# Shaping a nanobody against an AbiEi family antitoxin domain

The surface our nanobody covers is a charged stretch of short helices and loops, together with a neighbouring tryptophan-bearing loop. It belongs to a type IV toxin-antitoxin system AbiEi family antitoxin domain-containing protein from Gammaproteobacteria. Every structure and binding change here is a computational prediction, and none has been confirmed by measurement.

Target sequence: MPEITYSCVEKSYLEVLKEVPKHVSFEHADALLQGLHNLSPRKLDALLKGCFNVKVKRLFFWLAERNQQPWFKYLRPEEYDLGAGKRVVAVDGRLESKWQITVPKEM

Starting nanobody: QVQLVESGGGLVQAGGSLRLSCAASGRTSSITAMGWFRQAQGKEREFVATIGFITGRAYYTNSVKGRFTISRDDATNTVYLQMNSLKPEDTAIYYCAAKRPSSGGSLRLDQNYYYWGQGTQVTVSS

Structure prediction before any mutation:
Amino acid sequence: MPEITYSCVEKSYLEVLKEVPKHVSFEHADALLQGLHNLSPRKLDALLKGCFNVKVKRLFFWLAERNQQPWFKYLRPEEYDLGAGKRVVAVDGRLESKWQITVPKEM
Amino acid sequence: QVQLVESGGGLVQAGGSLRLSCAASGRTSSITAMGWFRQAQGKEREFVATIGFITGRAYYTNSVKGRFTISRDDATNTVYLQMNSLKPEDTAIYYCAAKRPSSGGSLRLDQNYYYWGQGTQVTVSS
């Protein structure tokens, strides 16, 4: 049986975000998400509940919202552990106040 | 770090209305949701309504849908609960609660709320 079903696109994308900014750029992560219009809110909910990486969750919500993904409205960001305080992800970036992470100034 | 102060409780006849207010002060930028829980004499505290600060969405327990409305004044860090068509079974102490970013889990569960007010009594007579 193909393992792709159990390593779904939702999970694969969150794994990419683990590599931001060290091995994957913000711009690359943004471009990858642009085509992911049909991600499953149910799968995302399960994955986000099991995700302990605060950076990944904050990046995911920021990228999903800025790309106006149609599935974003079915998520409940307030129900996930987003951690306390701001997180510096982009060195010398701007603070995205909604998600409390730093991101590239031009984005 | 965050203090919550409820007001607006009181005695009202069945069918009447009350508006509860909860003013948040302190480090309020860390709040991701605020809501109301209530506890009747001899009963467990139960969820009433909450509003998420990230999405702006409101959630209600079934017994108050259509009668109660939760709202937020973004400028004043105040959350309101408009209670219409009140019934004797709405009699309880109403507590304001606030969720912080690290408080994961359902907005309907009191265990996921970090900050709590002192409560305000609502009494609905028949």

Numbering is sequential along each chain, not by an antibody scheme. The binder's CDR2 meets target Lys73 to Glu78, plus Lys98 and Trp99, while CDR3 runs along target Glu78 to Gly83. Each mutant is built from and compared with the reference, the best design so far.

## 1. T55Y/R57A/S102I

T55Y/R57A/S102I is flagged for a large predicted affinity loss. In the reference, binder Thr55 hydrogen-bonds to target Glu78, binder Arg57 to the backbone of target Lys73 and Leu75, and binder Ser102 rests against target Gly83. Alanine cannot supply arginine's bonds, and the other replacements add bulk. The mutant has no reliable pose, so its contacts are unknown.

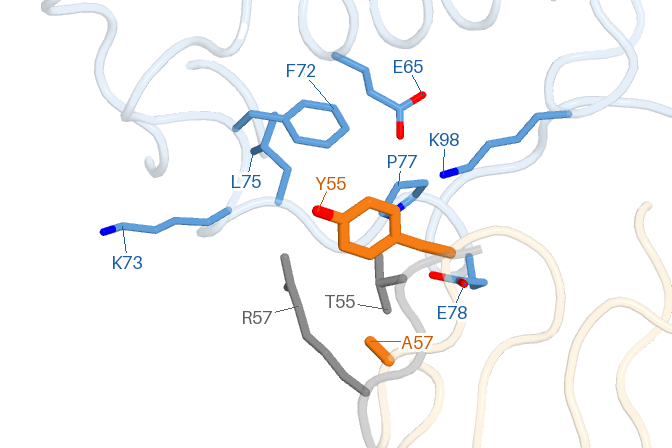
T55Y and R57A near target Lys73, Leu75 and Glu78, with old side chains gray, new ones orange and target residues blue. These views use one predicted model apiece and draw its polar contacts as dashes; the text follows the consensus of the predictions, so the two can differ.

## 2. Y59R/G105I/L107Q

Relative to the reference, Y59R/G105I/L107Q is predicted to strongly disfavor complex formation. Binder Tyr59 lies against target Arg76, so arginine there could bring like charges together. Binder Gly105 and Leu107 both hold target Glu79 through their main chains, a geometry that branched isoleucine might strain. No dependable structure emerges to test either idea.

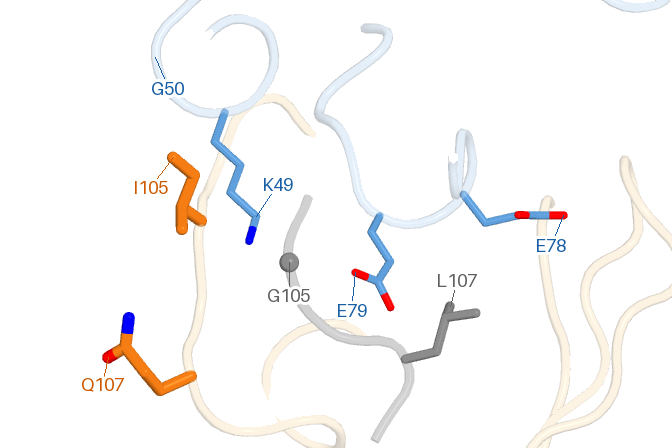
G105I and L107Q, overlaid on the reference pose, near target Glu78 and Glu79.

## 3. T55I/S102G/G105L

At first pass, T55I/S102G/G105L seems to hurt predicted binding badly. Isoleucine keeps binder Thr55's branching but lacks the hydroxyl that bonds to target Glu78. The other substitutions alter CDR3 beside target Gly83 and Glu79, and the pose becomes uncertain.

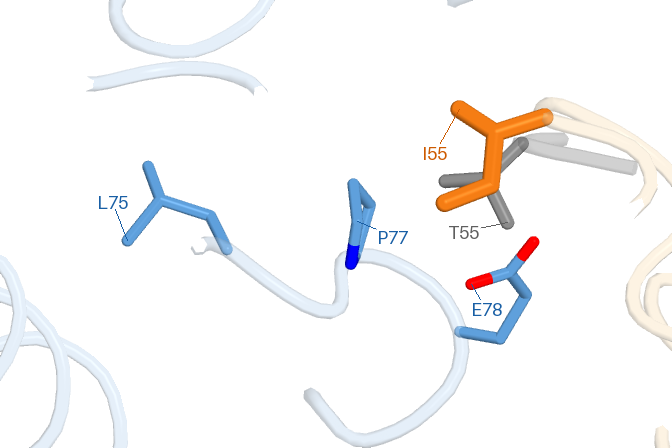
T55I, overlaid on the reference pose, beside target Pro77 and Glu78.

## 4. I54Y/R57Q/L107A

The I54Y/R57Q/L107A change seems to do little to predicted binding, and the reference stays. Binder Tyr54 keeps isoleucine's packing on target Pro77, Glu78 and Trp99 and extends it to Leu82 and Lys98. Binder Gln57 only grazes target Lys73, while binder Ala107 loses leucine's packing but keeps the main-chain bond to target Glu79.

Binder residues 54 and 55 lose their hydrogen bonds to target Glu78, though binder Ala33 and Lys99 now pack against it. Gains and losses may roughly cancel.

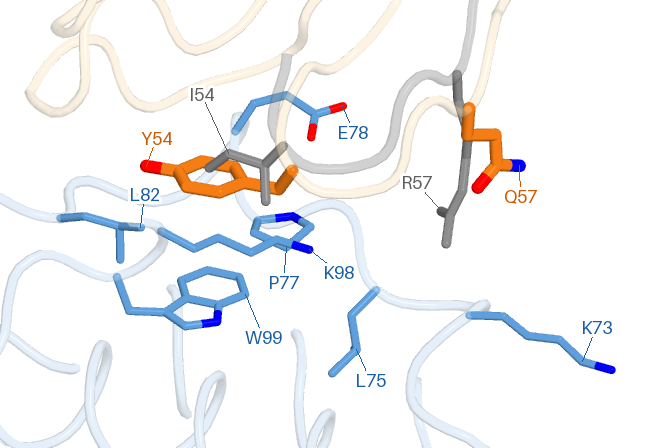
I54Y and R57Q among target Lys73, Pro77, Leu82 and Trp99.

## 5. I54R/R57K/K99Q

According to the prediction, I54R/R57K/K99Q binds far worse than the reference. It puts a charge where binder Ile54 meets target Pro77 and Trp99, and neutralizes binder Lys99, which bonds to the backbone of target Glu78. Lysine at 57 also offers fewer hydrogen-bond donors than arginine. Without a trustworthy pose, we cannot separate these effects.

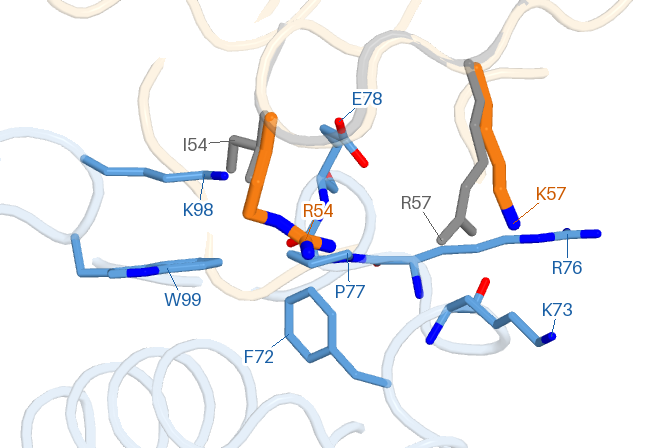
I54R and R57K, overlaid on the reference pose, near target Lys73, Pro77 and Trp99.

## 6. I54L/R57K/L109E

In this binder, I54L/R57K/L109E sharply reduces predicted binding. Leucine keeps position 54 hydrophobic, lysine may not reproduce Arg57's bonds to the target backbone, and binder Leu109 has no steady target contact to lose. The mutant's placement is unresolved, as is the cause.

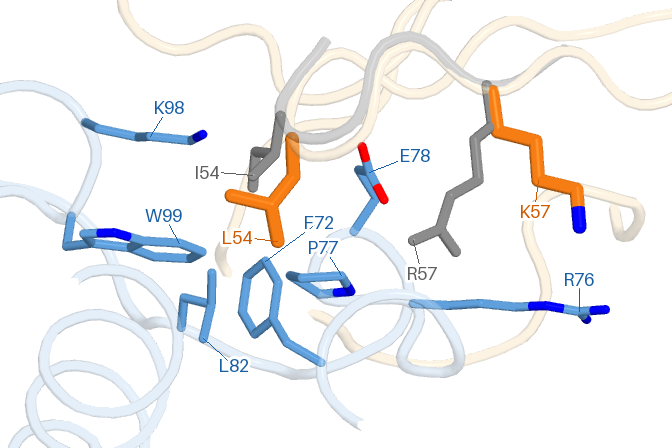
I54L and R57K, overlaid on the reference pose, near target Phe72, Pro77 and Trp99.

## 7. K99Q/P101W/G104H

K99Q/P101W/G104H draws a flag for a large predicted drop in affinity. Binder Pro101 pairs its backbone with target Leu82, and binder Gly104 skims target Glu79 to Asp81. Large rings might crowd this strip, while position 99 again loses its charge. No convincing complex is modelled.

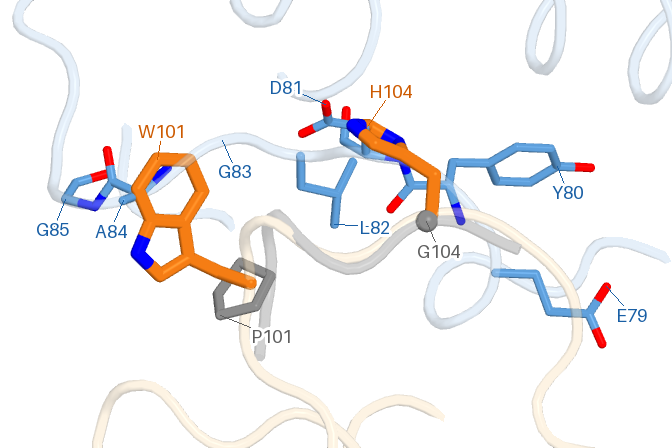
P101W and G104H, overlaid on the reference pose, along target Glu79 to Gly85.

## 8. K99R/P101L/G105S

Against the reference, K99R/P101L/G105S strongly disfavors the predicted complex. The replaced binder residues bond to the backbone of target Glu78, Leu82 and Glu79, respectively. Even with the charge at 99 retained, the pose is unreliable, perhaps because replacing proline and glycine reshapes CDR3.

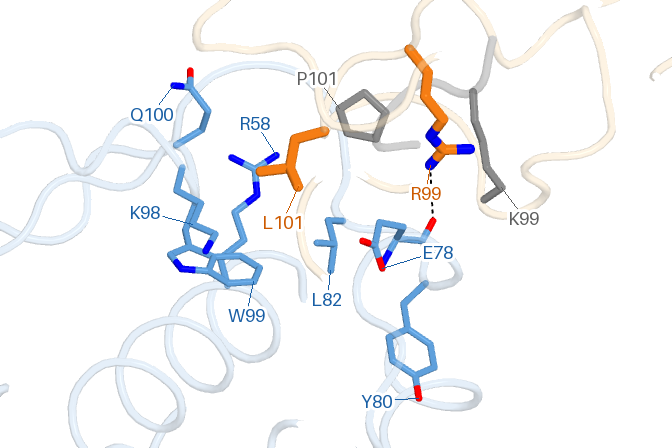
P101L and K99R near target Glu78, Leu82 and Trp99.

## 9. T32S/F53L/R108Y

On a first look, T32S/F53L/R108Y helps predicted binding, and it becomes the reference. Binder positions 32 and 53 only brush target Glu78, before and after. Binder Tyr108 lightly touches target Arg76, where arginine had no steady contact.

Nearby, binder Arg57 gains a bond to the backbone of target Phe72, and binder Ile54 trades packing on target Pro77 for Lys98. The benefit may be indirect, and no single substitution can claim it.

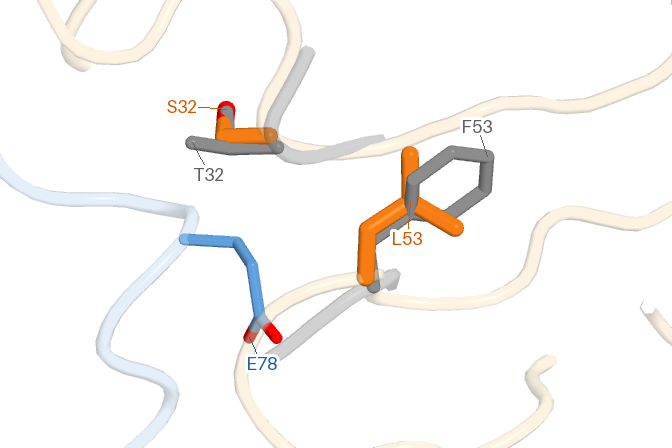
T32S and F53L beside target Glu78.

## 10. L107G

The L107G change seems to hurt predicted binding greatly, leaving no credible pose. Binder Leu107 packs against target Glu78 and Glu79 and bonds to the latter through its backbone. Alanine kept that bond in mutant 4, albeit alongside other substitutions, so glycine's flexibility may matter as well as the lost packing.

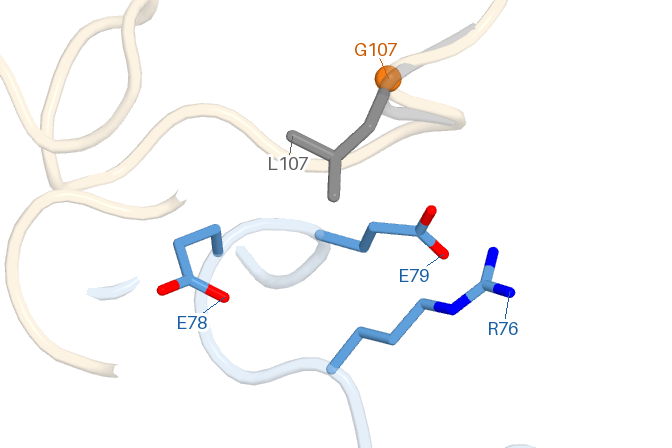
L107G, overlaid on the reference pose, near target Arg76, Glu78 and Glu79.

## 11. L53F/Y59F/S106N

The prediction has L53F/Y59F/S106N binding far worse than the reference, with an uncertain pose. Binder position 53 reverts to phenylalanine, Tyr59 loses its hydroxyl beside target Arg76, and Ser106 grows at the fringe of target Glu79. These modest contacts do not explain so large a loss.

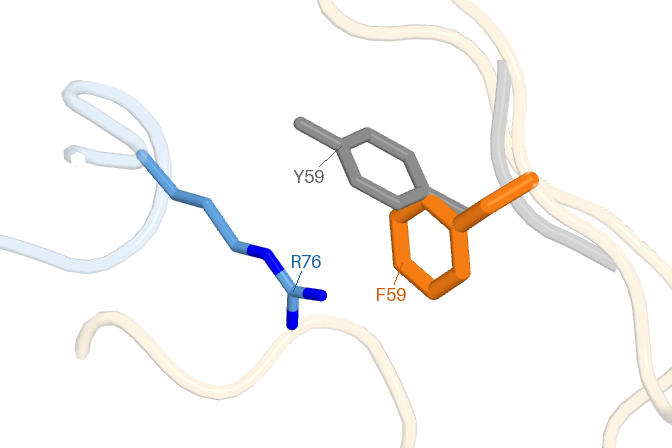
Y59F, overlaid on the reference pose, beside target Arg76.

## 12. L53I/Y59F/S102A

Here, L53I/Y59F/S102A greatly reduces predicted binding. Hydroxyls disappear from binder Tyr59, beside target Arg76, and binder Ser102, beside target Gly83. Again no firm pose results. Sharing Y59F with mutant 11 casts suspicion on it, but both mutants also replace binder Leu53.

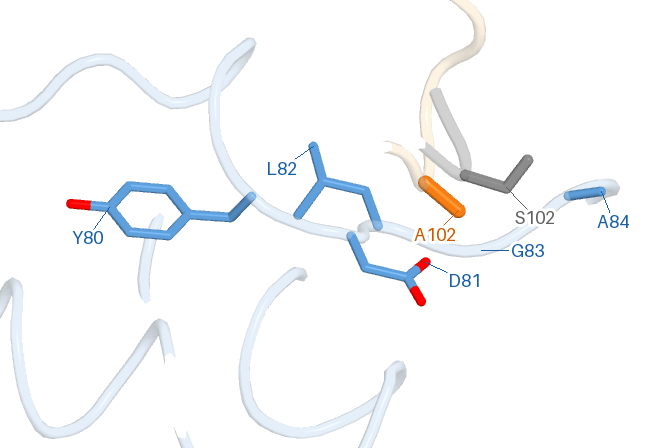
S102A, overlaid on the reference pose, near target Leu82 and Gly83.

## 13. I54L

I54L is flagged for a predicted affinity gain and is carried forward. Binder Leu54 keeps isoleucine's contacts with target Glu78, Lys98 and Trp99, and restores packing on Pro77 and a main-chain bond to Lys98. Branching farther from the backbone probably suits this patch. The loss in mutant 6 therefore more likely reflects R57K or L109E, although the background differs.

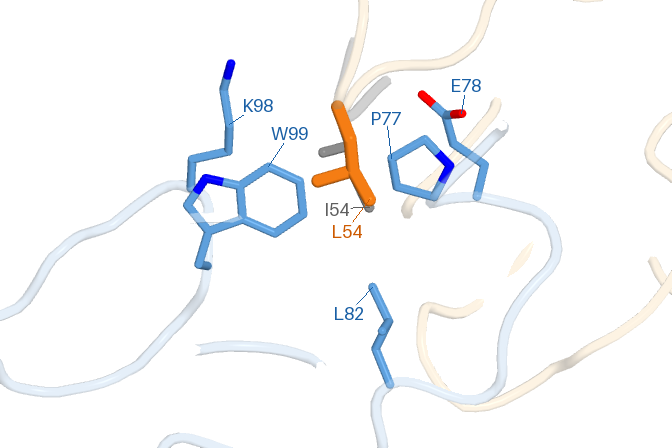
I54L among target Pro77, Glu78, Lys98 and Trp99.

## 14. R57Q/P101N/L107H

Compared with the reference, R57Q/P101N/L107H is expected to strongly disfavor the complex. Binder Arg57 bonds to the backbone of target Phe72, Lys73 and Leu75, which glutamine is unlikely to match. The other substitutions alter CDR3 at target Leu82 and Glu79, and no secure pose remains. Mutant 4 tolerated R57Q, so it may not be the main cause.

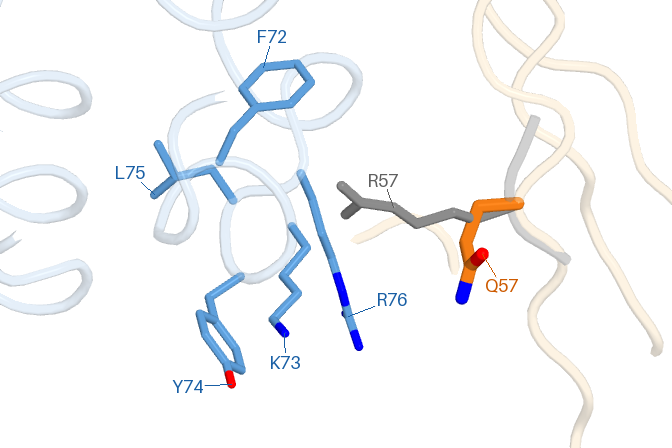
R57Q, overlaid on the reference pose, along target Phe72 to Arg76.

## 15. T55D/S102E/G104L

A quick reading of T55D/S102E/G104L shows much weaker predicted binding. Binder Asp55 would face target Glu78, and binder Glu102 and Leu104 would lie near target Asp81. Repulsion and crowding are plausible, but the pose is too doubtful to show either.

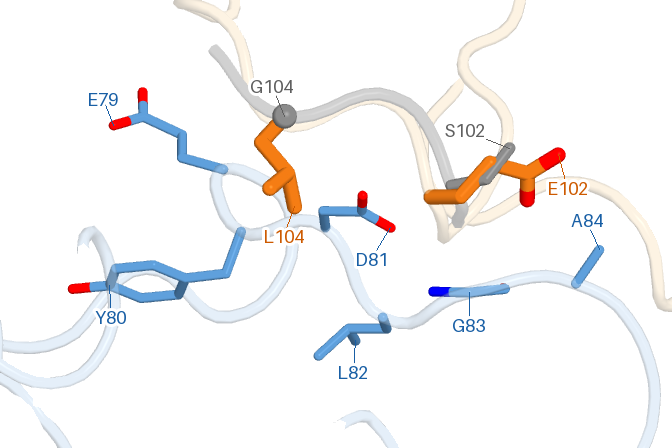
G104L and S102E, overlaid on the reference pose, along target Glu79 to Ala84.

## 16. S29D/I31L/P101R

The S29D/I31L/P101R change seems to help predicted binding and gives a new reference. Binder Arg101 keeps proline's backbone pairing with target Leu82 and adds a bond to the backbone of target Lys98. Binder position 29 still only grazes target Gln100, and 31 makes no steady contact, but Ser32 now packs against target Glu78. Arginine's reach is an attractive explanation, though it is not tested alone.

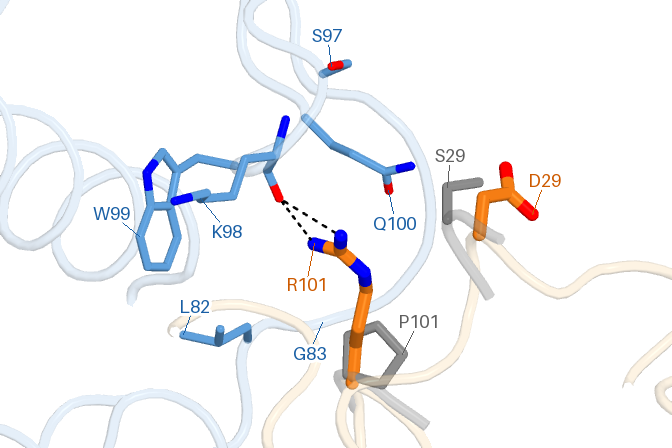
P101R and S29D near target Leu82, Lys98 and Gln100.

## 17. T55S/G104N/S106Y

By prediction, T55S/G104N/S106Y binds far worse than the reference. Binder Ser55 keeps the hydrogen bonds to target Glu78 but loses threonine's packing on it and Pro77. Binder Arg57 also loses its bond to target Phe72. Binder Asn104 gains contacts with target Tyr80 and Asp81, while Tyr106 only brushes target Lys49 and Glu79. The new contacts apparently fail to offset the CDR2 losses.

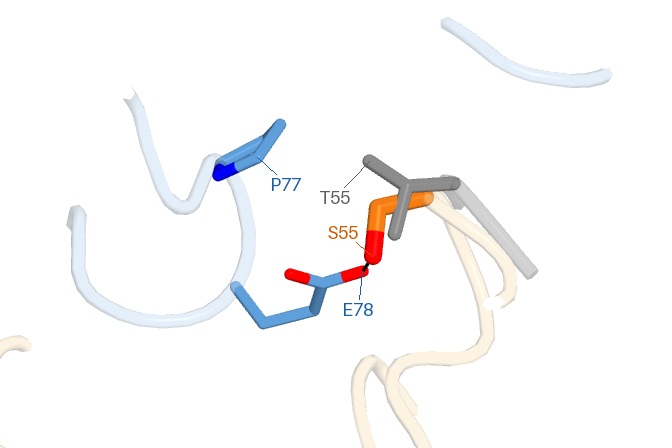
T55S beside target Pro77 and Glu78.

## What this target wants from a binder

The best design is mutant 16, carrying S29D/I31L/T32S/F53L/I54L/P101R/R108Y. It is predicted to bind far better than the starting nanobody, with a confidently modelled interface.

Final sequence: QVQLVESGGGLVQAGGSLRLSCAASGRTDSLSAMGWFRQAQGKEREFVATIGLLTGRAYYTNSVKGRFTISRDDATNTVYLQMNSLKPEDTAIYYCAAKRRSSGGSLYLDQNYYYWGQGTQVTVSS

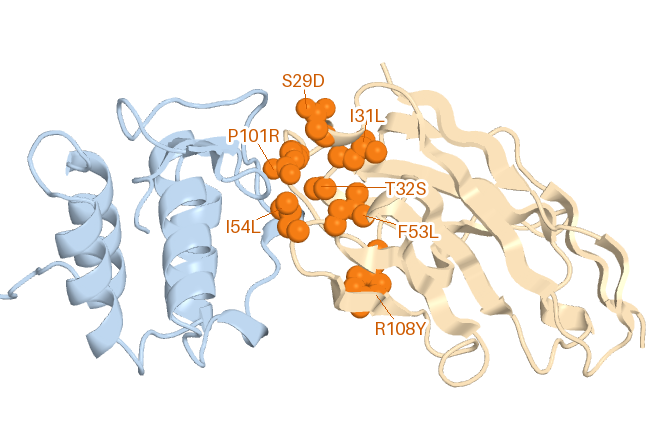
The final complex, with the target pale blue, the binder pale orange and side chains that differ from the start as orange spheres.

In the binder's CDR2, the predictions favor leucine at 54 against target Pro77 and Trp99, and threonine at 55, which both packs on and bonds to target Glu78. They favor arginine at 57 for the target's exposed backbone, and tyrosine at 59 against target Arg76.

In CDR3, they favor Lys99 and Arg101 reaching for the target backbone, small Ser102 against target Gly83, and Gly105 and Leu107 holding target Glu79.

They argue most directly against glycine at binder position 107. More tentatively, since the evidence comes from combined substitutions, they discourage replacing binder Thr55, Tyr59, Lys99, Ser102 or either glycine at 104 and 105, and adding negative charge opposite the target's acidic stretch.